Biochemist: How does a helical binder grip a surface of loops and short strands that mixes tyrosine rings, charged groups and exposed backbone? The target is a Sushi domain-containing protein from Euteleostomi.

Target sequence: MYCTDPGEVEHSTRLISDPVLLVGTTIQYTCNPGFVLEGSSLLTCYSRETGTPIWTSRLPHCVSEESLACDNPGLPENGYQILYKRLYLPGESLTFMCYEGFELMGEVTIKCILGQPSHWSGPLPICKGQSSHRH

Starting binder: SEELRRIERELRRLRKEVQAEIEILRRLERRVRRAERETESAEESARLREIYKALAKSADALFAILNKIAEALRKVFKAMR

Structure prediction before any mutation:
């Protein structure tokens, strides 16, 4: 008839549809600001053939955004970043420019790719130029 | 002009110095985070966490300076056109 309370998740809040935890009850977990949910955010109490009702999923985890971030990758010689930040979240992009007199070779924009660990989609571009010509 | 070229060289030198400081801070951040994970004391862990926050804030300030240097370099190159 009832599920057992699956517990709290650190760095989260939860919303329980029915405090009695009858079959059909849902629990929605939401991570606090600065954390990203890993796993299922919604648990539903359902009946099974034997034993007490159980939840549809294991508890999720809330992981720190910083632990998922990419570090600033640095600069190419004779180039710059549009906006310098210490950390970039997965999905954020970083765009490079070359100073006047230099031609950009490679990727203009790279993206932070979520992973273990998170990583940049590609290497820094190269700013090639005719710097000796500019003498 | 020769003056603009001199300013460019000085700005590039400053940029390298700031980048070197950022690298030092990154190494310190990693060491503090490692120490925080390995300490058994809750009191020491909290102290290390505060040190990490201060280092991160300092690094953010250095990146802000890099943005200002980049702005200045863009203006110098534009003026040299």
């Amino acid at each position: 008839m009832y599920c057992t309370d699956p517990g709290e998740v650190e760095h989260s809040t939860r919303l329980i549809s029915d405090p009695v935890l009858l079959v059909g009850t849902t629990i929605q977990y939401t991570c606090n600001p600065g954390f990203v949910l890993e796993g299922s955010s919604l648990l539903t109490c359902y009946s099974r053939e034997t034993g007490t009702p159980i939840w549809t999923s294991r508890l999720p985890h809330c992981v720190s955004e910083e632990s998922l971030a990419c570090d600033n990758p640095g600069l190419p010689e004779n180039g710059y970043q549009i906006l310098y930040k210490r950390l970039y979240l997965p999905g954020e992009s970083l765009t490079f420019m070359c100073y006047e007199g230099f031609e950009l070779m490679g990727e203009v924009t790279i993206k932070c790719i979520l992973g273990q660990p998170s990583h940049w989609s590609g290497p820094l571009p190269i700013c090639k130029g005719q710097s000796s010509h500019r003498h | 002009s020769e003056e603009l070229r001199r300013i460019e060289r000085e700005l590039r030198r400053l940029r390298k110095e700031v980048q070197a400081e950022i690298e030092i801070l990154r190494r310190l951040e990693r060491r503090v985070r490692r120490a925080e994970r390995e300490t058994e004391s809750a009191e020491e862990s909290a102290r290390l966490r505060e040190i990490y926050k201060a280092l991160a804030k300092s690094a953010d300030a250095l990146f802000a300076i890099l943005n200002k240097i980049a702005e200045a370099l863009r203006k110098v190159f534009k003026a040299m056109r």

Structural biologist: Its two helices must match each kind of group with suitable chemistry. All structures and binding effects here are computed, not measured.

Biochemist: The first trial is D60->T + F63->M, in the binder's second helix. D60 forms a salt bridge with target R86, and F63 rests against target N72, Y84, K85 and R86.

Structural biologist: The pair scores below the start and yields no reliable pose. Losing the charge, the ring or both could be responsible.

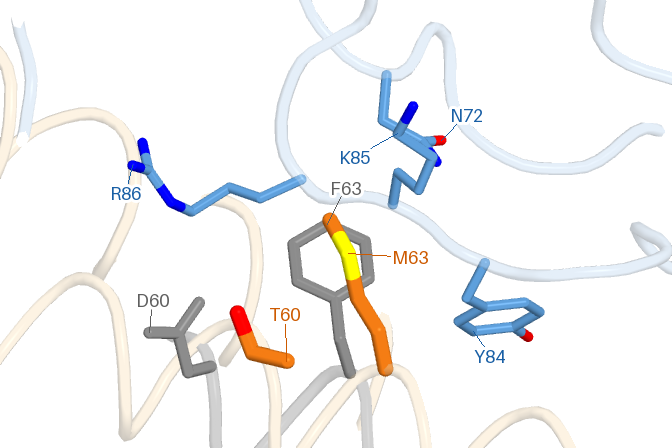
D60->T + F63->M near target N72, Y84, K85 and R86, with old side chains gray, new ones orange and target residues blue. Each close-up shows one of several predicted models, with close polar atoms joined by dashes; only those that persist from model to model count as bonds in the text.

Biochemist: What about A70->S, where the alanine touches target Y84?

Structural biologist: Computed binding goes up, making this the baseline. Serine hydrogen-bonds to Y84, probably adding a polar link with little extra bulk. Binder R15 also gains a hydrogen bond to the target's P76 backbone.

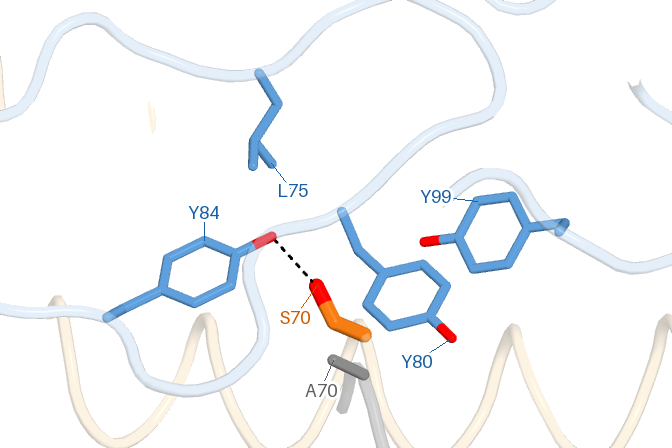
A70->S with target L75, Y80, Y84 and Y99.

Biochemist: R30->Q + S70->L replaces that serine and a first-helix arginine paired with target D71.

Structural biologist: It underperforms in silico. Leucine contacts target L75 and Y80, but Q30 has no lasting partner and binder R15 loses its hydrogen bond to target Y99. The added packing apparently cannot repay the lost polar links.

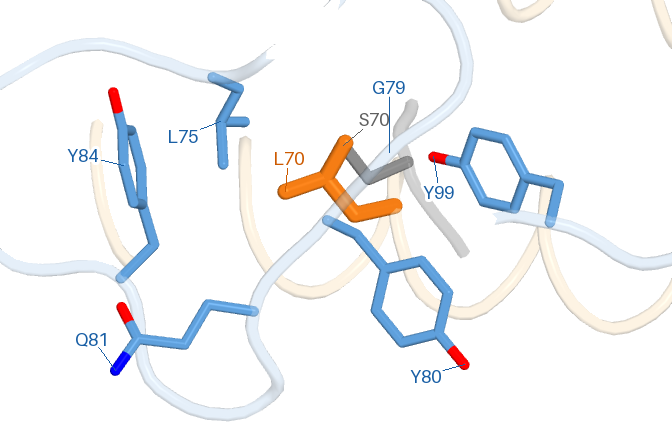
S70->L with target L75, G79, Y80, Q81, Y84 and Y99.

Biochemist: And A56->F + R74->E? A56 grazes target R86, while R74 lies against target Y80 and Y99.

Structural biologist: The calculation disfavors it. F56 packs against target R86 and L87, but E74 keeps only Y99, and binder S70 loses its bond to Y84. The ring may displace the helix, or glutamate may suit the tyrosines poorly.

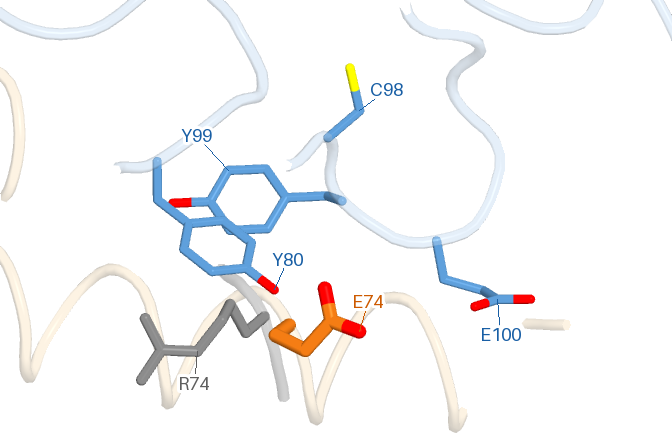
R74->E with target Y80, C98, Y99 and E100.

Biochemist: Next is A56->S + N67->R. Again A56 only brushes R86; N67 packs against target Y84 and hydrogen-bonds to its backbone.

Structural biologist: This is predicted to boost binding greatly and becomes the baseline. S56 still just grazes R86, and R67 lies against Y84 without the hydrogen bond. Arginine can pair well with aromatic rings, but the contacts don't explain so large a gain, and neither change can take sole credit.

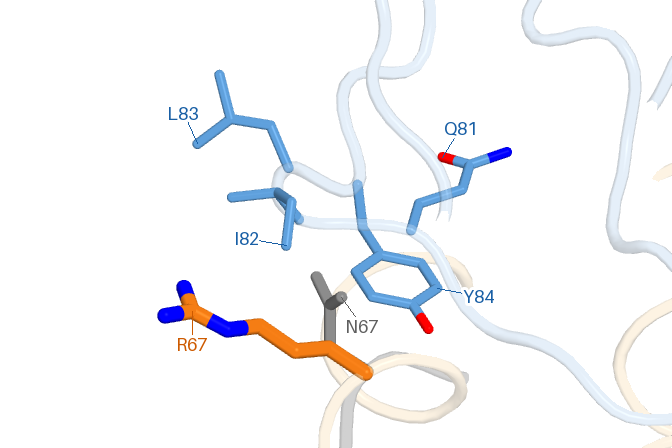
N67->R with target Q81, I82, L83 and Y84.

Biochemist: E29->K + S56->A reverses a first-helix charge paired with target R86 and removes the serine skimming that residue.

Structural biologist: Computed binding goes down sharply. Neither new residue holds a contact, and binder A59 slips off R86. Repulsion between lysine and arginine is a likely cause, though it isn't isolated.

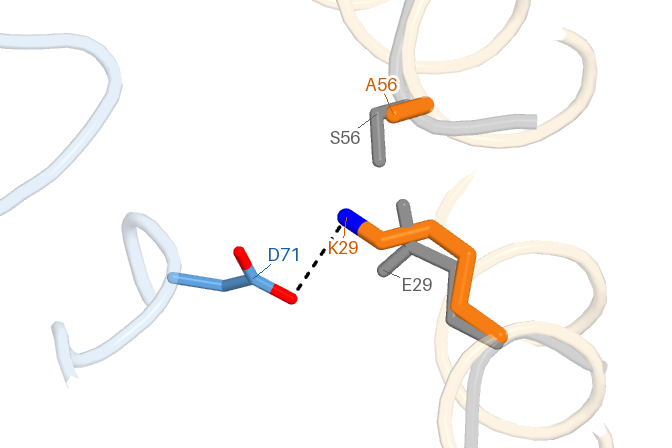
E29->K + S56->A with target D71, the old binder overlaid on the new pose.

Biochemist: How about R26->Q + F77->L? R26 touches target D71 and hydrogen-bonds to the N72 backbone; F77 contacts target Y99 and F102.

Structural biologist: It outperforms the baseline in silico and replaces it. Q26 keeps the backbone bond and L77 keeps Y99. Binder Q19 gains target L75, and binder Y52 and S70 gain hydrogen bonds to target R86 and Y99, though binder R12 loses its salt bridge to target E77. Smaller side chains may let the helices settle better.

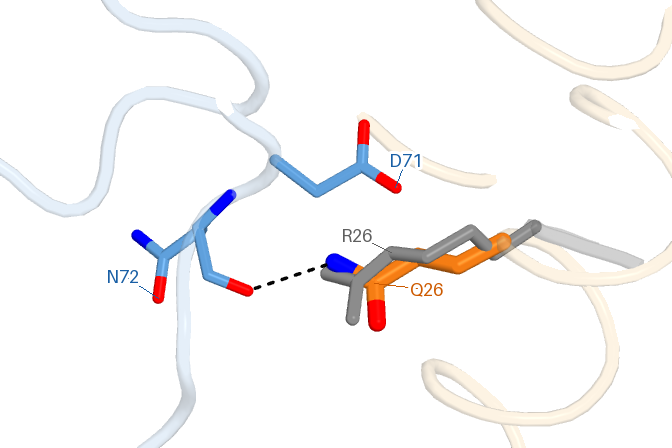
R26->Q with target D71 and N72.

Biochemist: R67->M alone swaps the arginine lying against target Y84.

Structural biologist: That is predicted to diminish binding. Methionine touches both Y84 and target L75, yet binder Y52 loses its hydrogen bonds to target E66 and R86. Arginine seems to offer more than a long greasy chain, perhaps by helping position the helix.

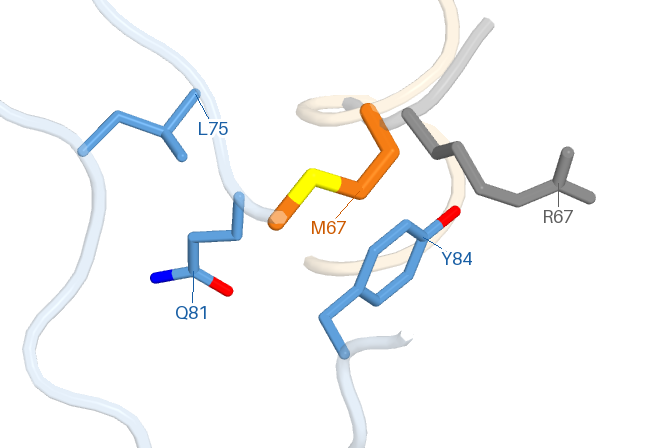
R67->M with target L75, Q81 and Y84.

Biochemist: R30->H + R74->M alters the salt bridge to target D71 and the packing against target Y80 and Y99.

Structural biologist: It scores about level, so the baseline stays. Histidine hydrogen-bonds to D71 and methionine covers both tyrosines, suggesting that neither position strictly needs a positive charge.

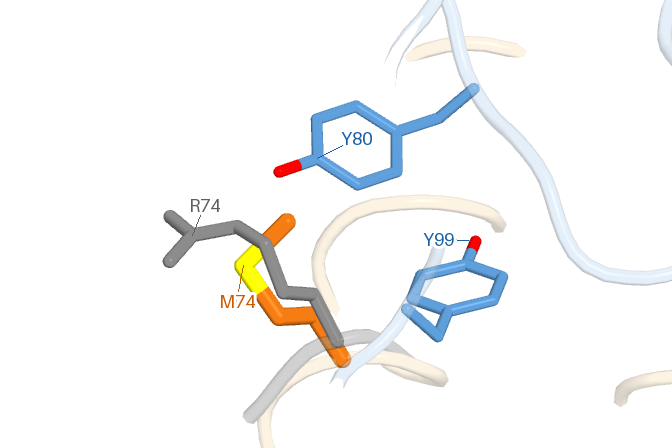
R74->M with target Y80 and Y99.

Biochemist: What of R27->E, at a first-helix position with no stable target contact?

Structural biologist: Computed binding is essentially unchanged, and the arginine stays. Glutamate finds no partner either, which probably explains the tolerance.

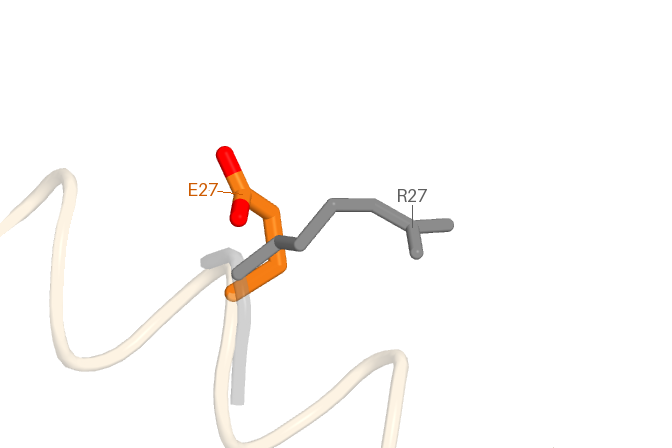
R27->E, with no target residue close enough to draw.

Biochemist: Now Y52->H + S70->F. Y52 hydrogen-bonds to target E66 and R86, and S70 to target Y84 and, through its backbone, Y99.

Structural biologist: This is strongly disfavored by the calculation, with no dependable pose. Histidine may be too short to span its partners, and phenylalanine too bulky for the serine's space.

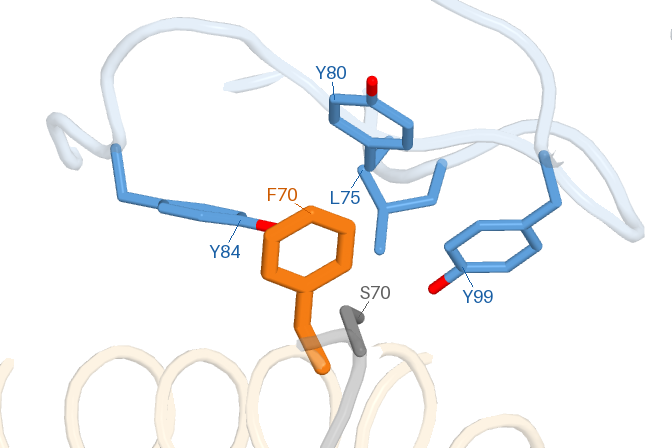
S70->F with target L75, Y80, Y84 and Y99.

Biochemist: L4->R + E36->M changes first-helix residues that make no steady contact with the target.

Structural biologist: The calculation shows no real preference, and the baseline stands. Both replacements stay off the interface. Binder R33 comes near the like charge of target R86, at no evident cost.

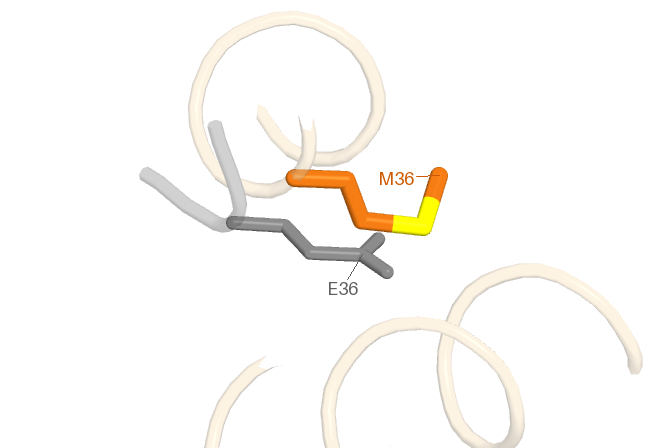
E36->M, with no target residue within drawing range.

Biochemist: And D60->G + L73->N? D60 pairs with target R86, and L73 rests on target Y99.

Structural biologist: It scores far below the baseline. Glycine hardly reaches R86, and binder Y52 loses its bond there too, while asparagine still touches Y99. The missing salt bridge is a plausible cause, but glycine can also loosen a helix, and asparagine offers less nonpolar surface.

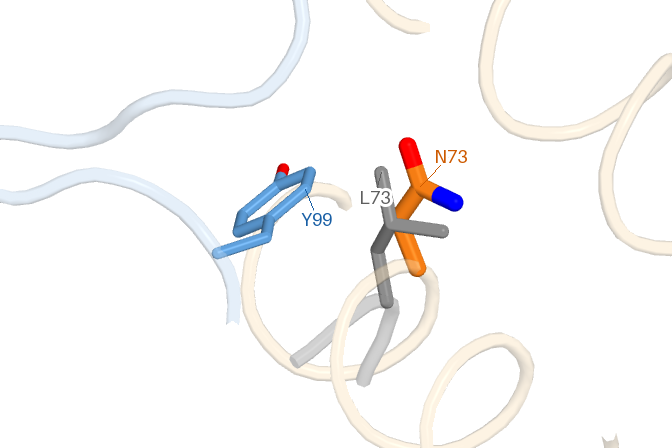
L73->N with target Y99.

Biochemist: Y52->G + D60->S replaces the tyrosine bonded to target E66 and R86, plus the aspartate paired with R86.

Structural biologist: Predicted binding is greatly diminished, and the pose is too uncertain to read. Stripping these partners from R86 probably undoes an anchor.

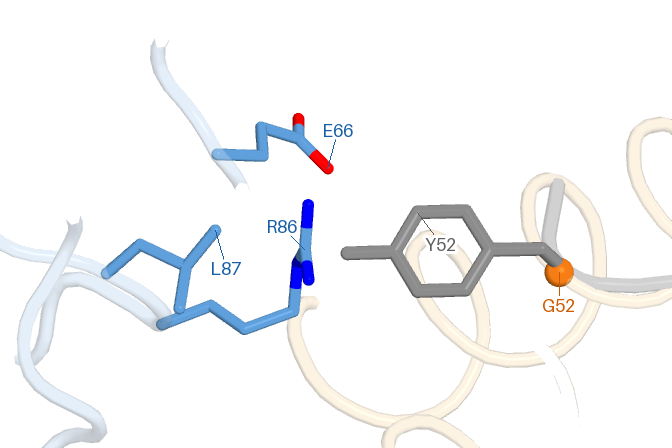
Y52->G with target E66, R86 and L87, the variant overlaid on the earlier pose.

Biochemist: In E29->Y + D60->S, both original residues form salt bridges with target R86.

Structural biologist: The variant underperforms by a wide margin in silico, again without a trustworthy pose. Hydroxyl groups seem unable to stand in for the carboxylates around that arginine.

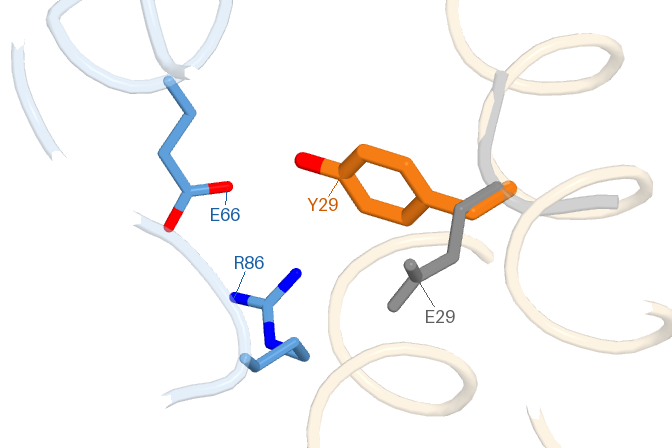
E29->Y with target E66 and R86, the variant overlaid on the earlier pose.

Biochemist: What about R15->K + R30->I? In the first helix, R15 hydrogen-bonds to target Y99 and the P76 and G79 backbone, while R30 pairs with target D71.

Structural biologist: Computed binding goes down steeply, and the binder sits differently. K15 forms a salt bridge with target E100, and I30 touches target N72 and G74. Lysine probably cannot reproduce arginine's fan of hydrogen bonds, though losing the D71 link may contribute.

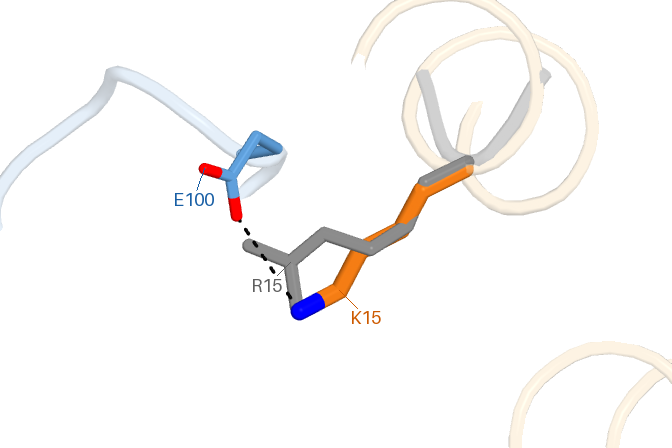
R15->K with target E100, the old binder overlaid on the new pose.

Biochemist: Which design is best overall?

Structural biologist: The one carrying R26->Q + A56->S + N67->R + S70 in place of alanine + F77->L. It scores far above the start, with a confidently predicted interface.

Its sequence: SEELRRIERELRRLRKEVQAEIEILQRLERRVRRAERETESAEESARLREIYKALSKSADALFAILRKISEALRKVLKAMR

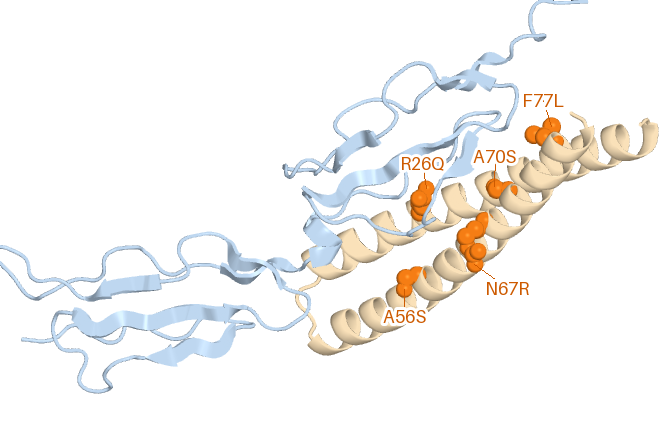
The final complex, with the target pale blue, the binder pale orange and side chains that differ from the start as orange spheres.

Biochemist: So what does this target want from a binder?

Structural biologist: The predictions favor surrounding target R86 with acids at binder positions 29 and 60, plus a tyrosine at 52 that also reaches target E66. Around target Y84, they favor a small serine at 70 and arginine at 67, with binder F63 and L66 packing alongside.

Target Y99 is covered by binder leucines at 73 and 77 and a long side chain at 74, arginine or methionine. Along the first helix, the favored design has arginine at 15 and glutamine at 26 bonding to the target's backbone, and a hydrogen-bond donor at 30 facing target D71.

The calculations argue against removing or reversing the acids near R86, putting bulk at 70, or replacing Y52 or R15, although those warnings all rest on paired changes. Binder positions 4, 27 and 36 appear free to vary.